# Designing a minibinder for Ignisphaera SRP19

The target is the signal recognition particle 19 kDa protein from Ignisphaera.

Target sequence: MDAIMDVKILWMHYFDCSLPRRLGRKLPKHLCIERPKPDEILDACKEIGISCEYLENKKYPRIWYKLSGMILAHTAERKYQLLKKIAVIMLKRRRSKTST

Starting binder: DDEDMSPEENRREFRMVARVILSRLREKGYSEKEIEEVRRLKREVYREAIKNGENPGEKLFVETRKKLGF

This is the structural model for those sequences.
């Protein structure tokens, strides 16, 4: 009946350069982030102007990664477009931190 | 570029979302009756979401929040 969803779930592994696509990476290698941190994603959300929150997966601390949590993004935007916007911001911010 | 997820990816992520939901409900002290309602939603939501072209995990999260308000 109500098919409209106003939340998108973004798993940390979607962004991670260290993972192959079959283990959950969704972004191509030129847009992915090495060892992404939840705070970097949350900061990107603020820049975009959407509300995001991080939910840690405490019951599954191993495996694939360091953090196996998810970001709740409150938006109607298509998930892949959102992933790209966040990744572009994260990459830009990492580059500005390596300035002389 | 594919936002298409394989059936196995859909099931795996759905189970991961369900675990996060149940963990948070237990942390907040929800009753066993309320937790069992989430298990019932889990059984109902997956097929309906796939049929409607929706992400099953996102649908489960939304429906659980509607019913239980966490």
């Amino acid at each position: 009946m109500d098919a409209i969803m106003d939340v998108k779930i973004l798993w940390m592994h979607y962004f991670d350069c260290s993972l192959p696509r079959r283990l959950g990476r969704k972004l191509p290698k030129h847009l992915c982030i090495e060892r992404p941190k939840p705070d970097e994603i949350l900061d990107a959300c603020k820049e975009i102007g959407i509300s995001c929150e991080y939910l840690e997966n405490k019951k599954y601390p191993r495996i694939w990664y360091k953090l196996s949590g998810m970001i709740l993004a409150h938006t109607a935007e298509r998930k892949y477009q959102l992933l790209k916007k966040i990744a572009v911001i994260m990459l830009k911010r990492r580059r500005s931190k390596t300035s002389t | 570029d594919d936002e298409d997820m394989s059936p196995e990816e859909n099931r795996r992520e759905f189970r991961m979302v369900a675990r996060v939901i149940l963990s948070r409900l237990r942390e907040k002290g929800y009753s066993e009756k309320e937790i069992e309602e989430v298990r019932r939603l889990k059984r109902e939501v997956y097929r309906e979401a796939i049929k409607n072209g929706e992400n099953p995990g996102e649908k489960l999260f939304v429906e659980t929040r509607k019913k239980l308000g966490f």

All structures and outcomes described here are computed predictions, and none has been measured in an experiment.

## Helix 3 and the target's strands

The first mutant, E58Q+F61A, comes out far behind the starting design in the prediction. In that design, binder E58 lies against target K8 and I9, hydrogen-bonds to the I9 backbone and forms a salt bridge with target K79. Binder F61 covers target L55, M70 and L72. The mutant cannot be placed reliably, and either the lost charge or the lost ring could be responsible.

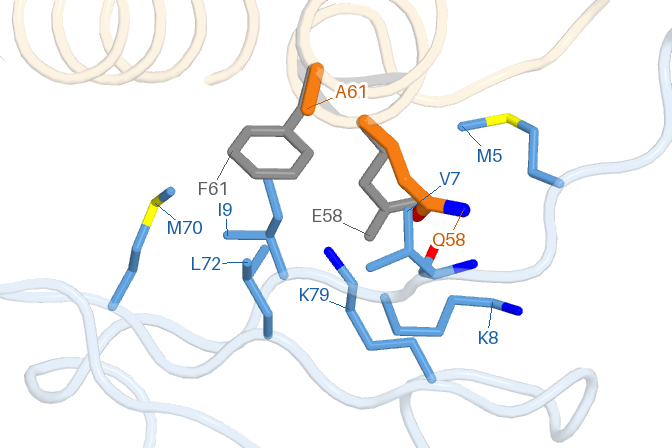
E58Q+F61A laid onto the earlier pose near target V7, I9, M70, L72 and K79, with old side chains gray, new ones orange and target residues blue. Dashes in these pictures mark polar contacts in a single prediction; the discussion ignores those that don't recur across predictions.

With N55L+E58K+R65D, the modelled interaction gets much weaker. No dependable pose emerges, but the old contacts suggest why. Binder N55, in a loop, only grazes target K79, whereas E58 pairs with it and binder R65 pairs with target E53. Reversing both charges would bring like charges together.

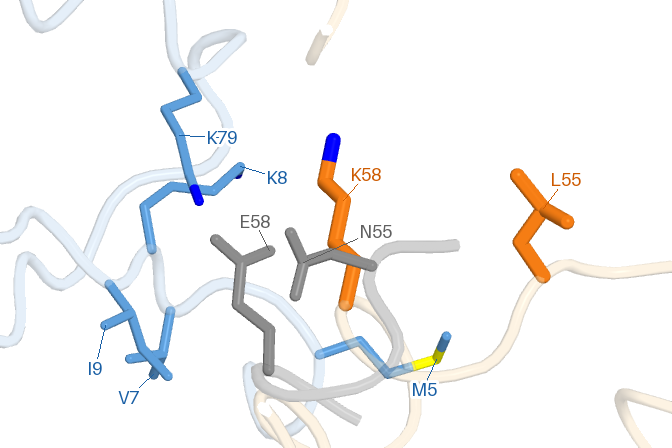
E58K and N55L near target V7, K8, I9 and K79.

## Helix 1 and the surface around target W11 and Y14

E13F+E58Q is predicted to be very harmful, and its placement is uncertain. Binder E13 rests against target Y14 and hydrogen-bonds to it, which a phenylalanine side chain cannot do. Glutamine at 58 also gives up the charge facing target K79, so the two effects cannot be separated.

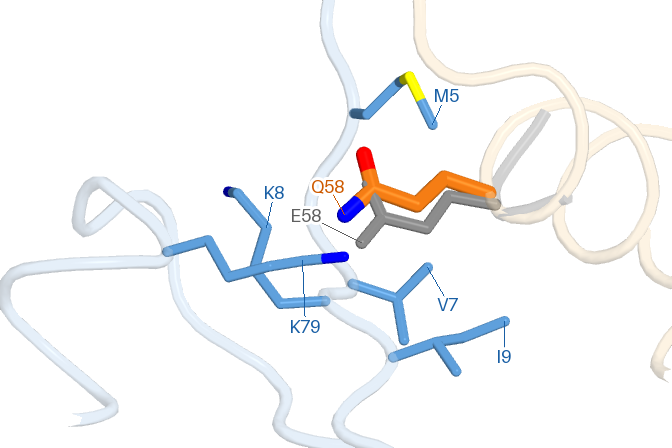
E58Q laid onto the earlier pose, beside target V7, K8, I9 and K79.

D1V+E3G+E13W also falls far behind in the prediction, with no trustworthy pose. In the binder's opening loop, D1 touches target Y80 and E3 has no lasting partner. E58 is intact this time, so suspicion falls on the bulky ring replacing E13, although the loop edits may contribute.

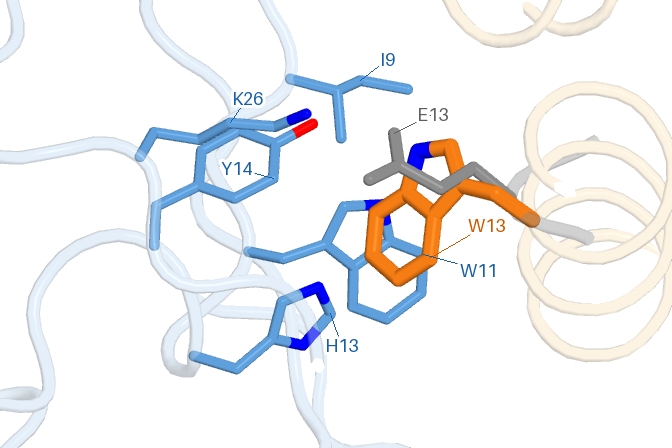
E13W laid onto the earlier pose, near target W11, H13, Y14 and K26.

For E9A+V20A, the modelled interaction is much weaker. Binder position 9 loses its salt bridge to target K26. V20 sits against target L55, N57 and M70, but alanine only brushes L55 and M70, probably leaving the site underfilled. The binder shifts, and its E13 trades target Y14 for a hydrogen bond to W11.

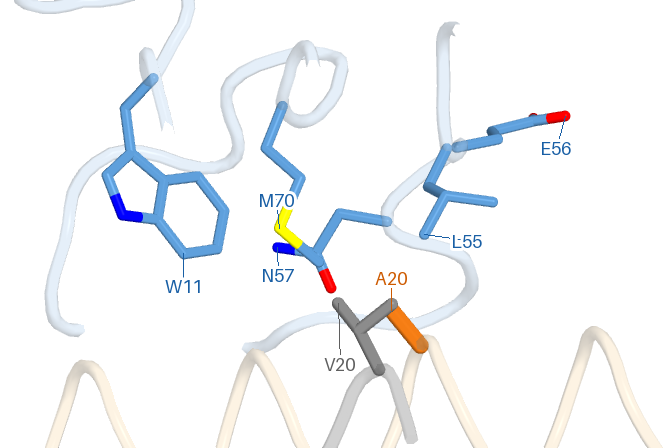
V20A beside target W11, L55, N57 and M70.

The prediction puts E13M+E27Q far behind as well. Methionine leans on target W11 but loses the hydrogen bond to Y14, and Q27 gives up the salt bridge to target K58 without finding another partner. Binder M16 and F61 gain contacts with target L67 and I9, respectively, yet this extra packing does not appear to compensate.

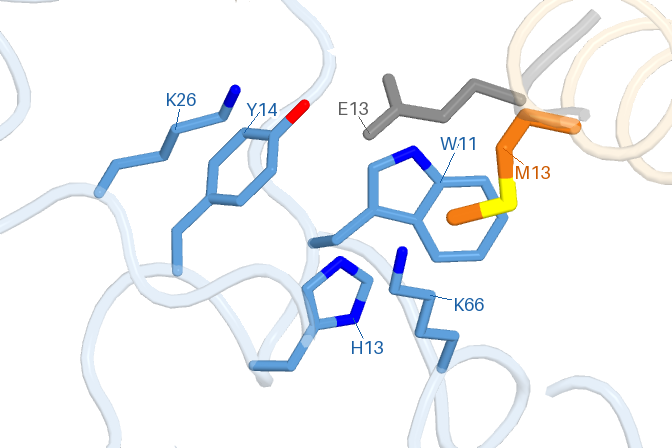
E13M near target W11, H13 and Y14.

E13V+F61Y is predicted to be harmful, though less severely. Valine touches target W11 with no hydrogen bond. In a shifted pose, Y61 keeps target L72 but exchanges L55 and M70 for V7 and H74, while binder R24 takes over from R65 as the partner of target E53. Nonpolar contact again seems a poor substitute for E13's hydrogen bonding, although the tyrosine may share the blame.

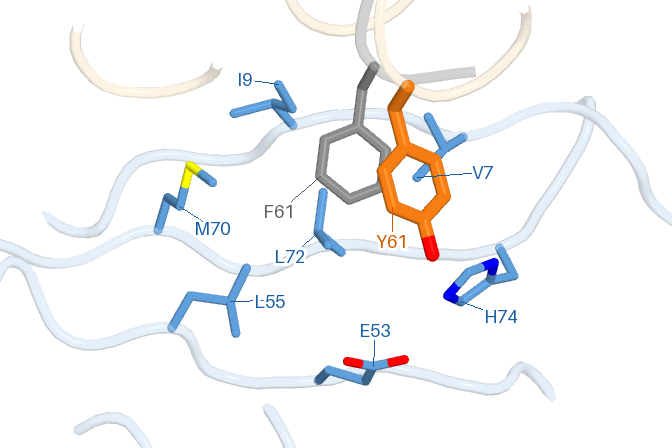
F61Y among target V7, L55, M70, L72 and H74.

Under E9Y+E27M, the modelled interaction weakens sharply. The binder loses its salt bridges to target K26 and K58. Y9 hydrogen-bonds to target H13, but M27 has no stable contact. The pose moves, also undoing the binder's R65 salt bridge and its R24 contact with target L55, so the cost may come from the wider rearrangement. The starting sequence remains the working design.

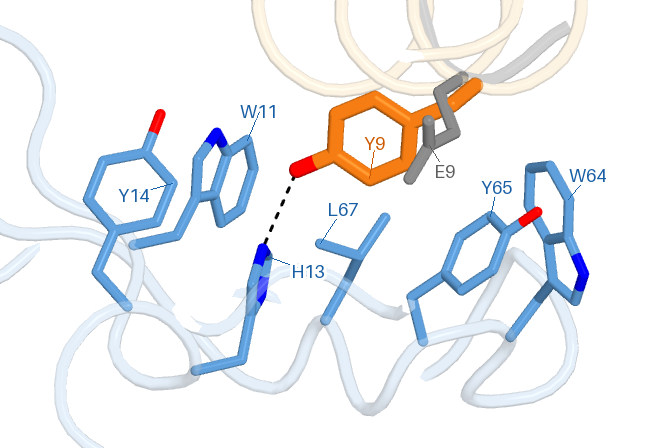
E9Y near target W11, H13 and Y14, with the old binder laid onto the new pose.

## The surface around target M70 and its borders

D2N+V20I+F61V comes out ahead in the prediction. Binder position 2 has no lasting contact before or after. I20 keeps valine's contacts with target L55, N57 and M70 and also reaches W11. The smaller V61 leaves target L55 and M70 and sits against V7 and L72. As the pose adjusts, binder E13 bonds to target W11 instead of Y14, E58 reaches V7, and R65 bonds to H74. Adding bulk on one helix while trimming the other may seat the binder better, but no edit can be credited alone. All three enter the working design.

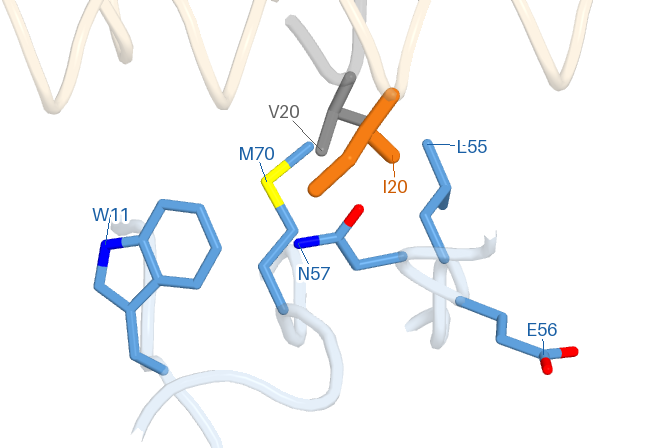
V20I beside target W11, L55, N57 and M70.

With D1S+V17A, the modelled interaction gets stronger, and both edits are carried forward. Binder position 1 now stays clear of the target with either residue. Alanine at 17 retains target W11 and M70 while letting go of I9. Binder E9 regains its salt bridge to target K26, and E13 moves its hydrogen bond back to Y14. A smaller side chain may let helix 1 settle into these polar contacts.

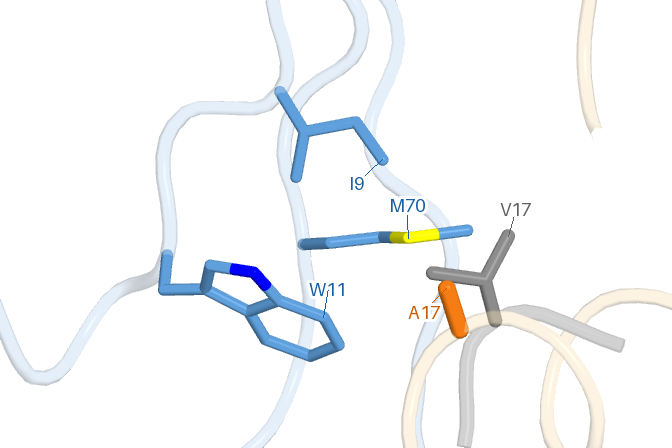
V17A beside target I9, W11 and M70.

R19A+E58L comes out behind the new working design in the prediction. Binder R19 lies against target Y60, whereas alanine only skims N57. Leucine at 58 still touches target V7 and I9, but loses K8, the backbone hydrogen bond and the K79 salt bridge, and the pose shifts. Packing alone probably cannot replace the carboxylate, though the loss of R19 may matter too.

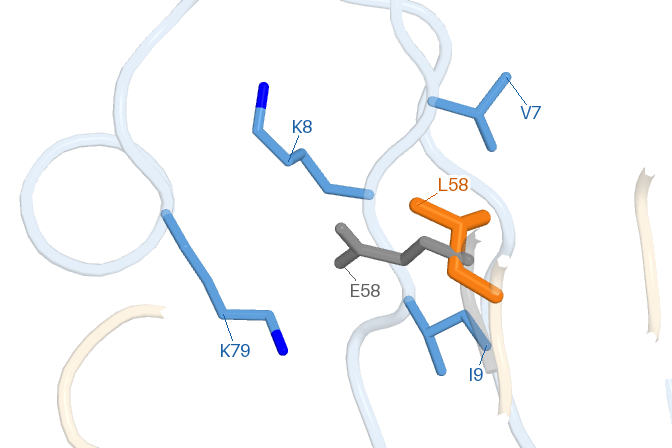
E58L beside target V7, K8, I9 and K79.

G57F+V62H is predicted to do great harm, and the binder can no longer be positioned with confidence. On helix 3, G57 just reaches target I9 and V62 rests on target V7. Rings at these positions may crowd the target strand, and histidine is also a more polar neighbour for V7.

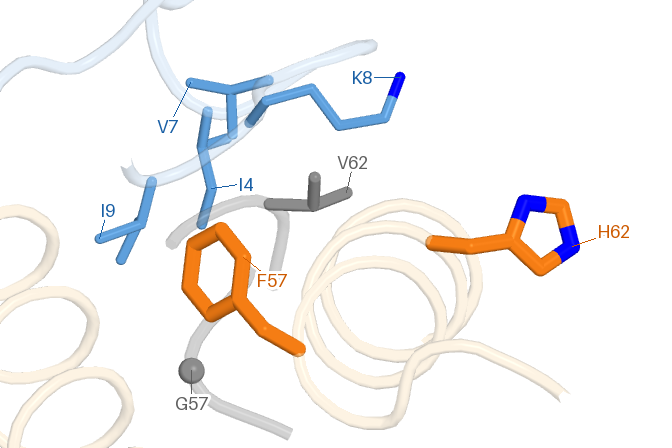
G57F+V62H near target I4, V7, K8 and I9.

The mutant E13V+V61T lands far behind in the prediction, again without a reliable pose. Valine cannot reproduce E13's hydrogen bond to target Y14. Threonine keeps roughly the shape of V61 but would present a hydroxyl to the nonpolar target V7 and L72. Both are plausible costs.

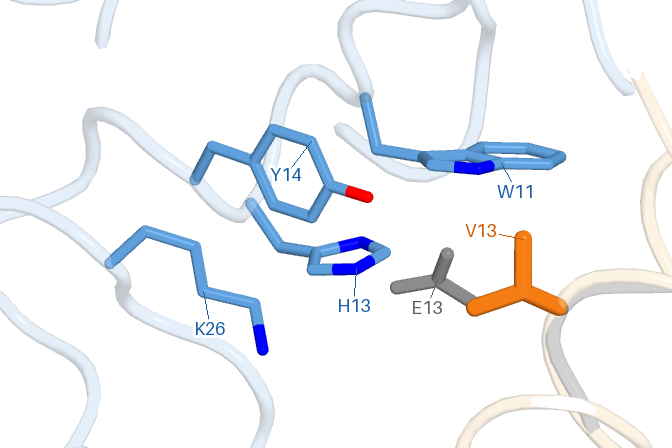
E13V laid onto the earlier pose, near target W11, H13, Y14 and K26.

## Helix 1 along target W11, L55 and the adjoining loop

I20K+E58Q makes the modelled interaction far weaker. The binder moves, and neither new residue holds on to the target. Lost are I20's packing with target W11, L55, N57 and M70, and E58's grip on the V7–I9 strand and K79. Lysine may be hard to bury at position 20, but E58Q has accompanied large losses before.

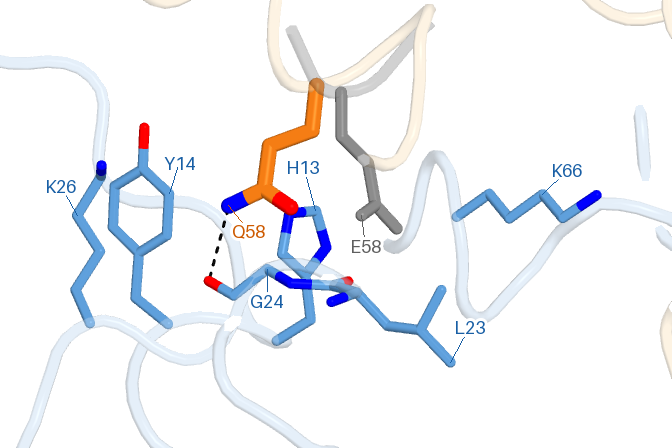
E58Q with target H13, Y14, L23, G24, K26 and K66, and the old binder laid onto the new pose.

A17V+I20V, which restores both starting valines, is predicted to be harmful. V17 touches target I9 again, V20 no longer reaches target W11, and binder E13 stops packing against target Y14 while gaining a bond to W11. This supports the pairing of a small residue at 17 with a longer one at 20, without separating their contributions.

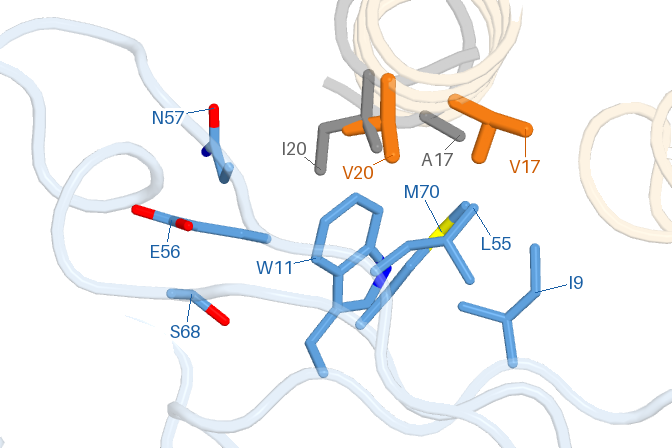
I20V and A17V near target I9, W11, L55, N57 and M70.

With M16Y+A17M+I20V, the design drops far behind in the prediction. Binder M16 touches target W11 and W64; tyrosine instead spreads over W11, N57, Y60 and M70 and hydrogen-bonds to N57. M17 swaps target W11 for I9, and V20 retains only a faint touch on L55. In the altered pose, binder E13 leaves target Y14 and R24 leaves L55. The added bulk probably pushes helix 1 out of its seat.

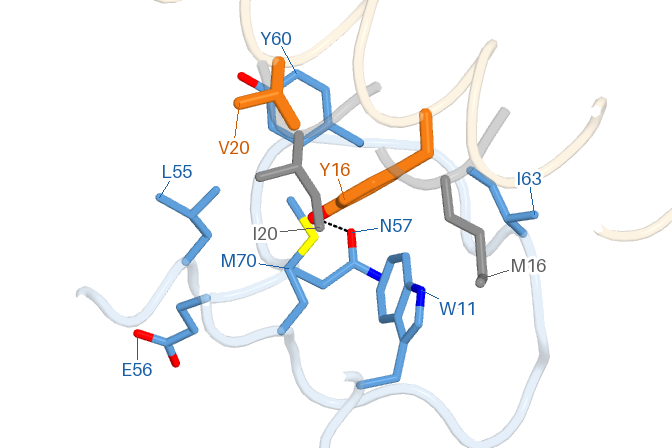
M16Y and I20V near target W11, L55, N57, Y60 and M70.

R12F+I20E is predicted to be roughly neutral, and the working design stays as it is. Binder R12 only grazes target L23, while F12 lies against target K66. E20 gives up target L55 but keeps W11 and M70, and hydrogen-bonds to N57 and the G69 backbone. Binder A17 loses target W11. Position 20 can thus accept a polar group, perhaps because the target's loops offer it partners, although F12 could be masking a cost.

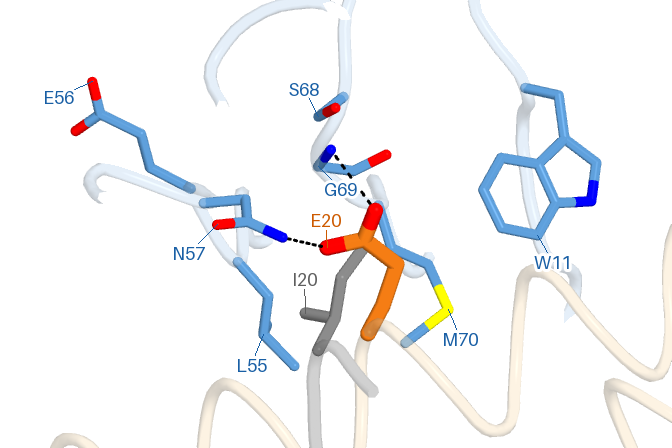
I20E among target W11, L55, N57, G69 and M70.

R24Q+E27Y is predicted to be helpful, and both edits are kept. Where binder R24 rested on target L55, Q24 hydrogen-bonds to the backbone of target E56 and touches K58. Y27 replaces the salt bridge to that lysine with packing. Binder S23 gains a hydrogen bond to target N57, and E13 adds a bond to W11 and contact with H13. The pair seems to fit this loop more closely, and the earlier salt bridge proves dispensable in this setting.

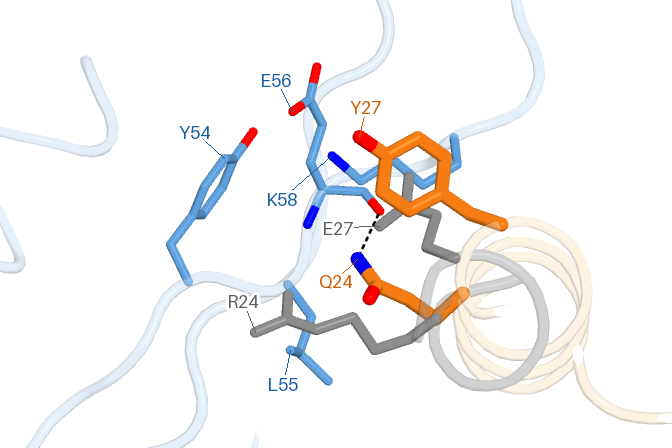
R24Q+E27Y beside target Y54, L55, E56 and K58.

## The whole interface

This last mutant is the best design overall. It carries D1S+D2N+V17A+V20I+R24Q+E27Y+F61V, comes out far ahead of the start in the prediction, and has a confidently modelled interface.

Final binder: SNEDMSPEENRREFRMAARIILSQLRYKGYSEKEIEEVRRLKREVYREAIKNGENPGEKLVVETRKKLGF

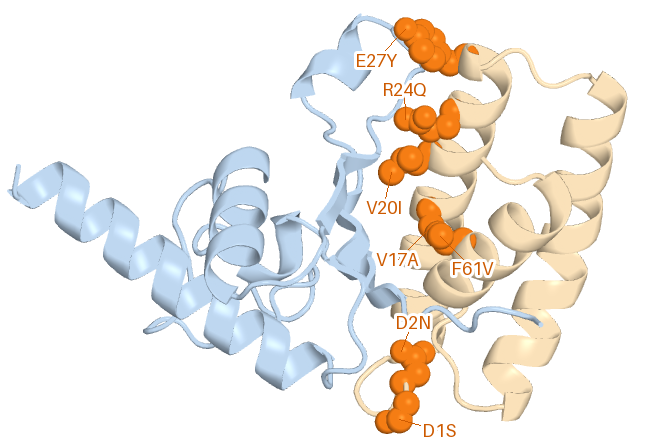
The final complex, with the target pale blue, the binder pale orange and side chains that differ from the start as orange spheres.

The predictions favor glutamate at binder positions 13 and 58. E13 hydrogen-bonds to target W11, H13 and Y14, while E58 engages the I9 backbone and K79. Every mutant replacing either falls behind, though always alongside other edits. At the edges, the favored design also pairs binder E9 with target K26 and binder R65 with target E53.

In the centre, the predictions favor a close fit over sheer bulk. Binder M16 and a small A17 meet target W11, and I20 spans W11, L55 and M70, with glutamate a possible alternative at 20. Compact, nonpolar V61 and V62 face target L72 and V7. Along the target's E56–K58 loop, the preference is for hydrogen-bonding side chains at binder 23 and 24 and a tyrosine at 27.

The changes to avoid, judging from the combinations modelled, are nonpolar residues at binder 13, loss or reversal of the charge at 58, alanine or lysine at 20, alanine or threonine at 61, and added bulk at 16, 17, 57 and 62.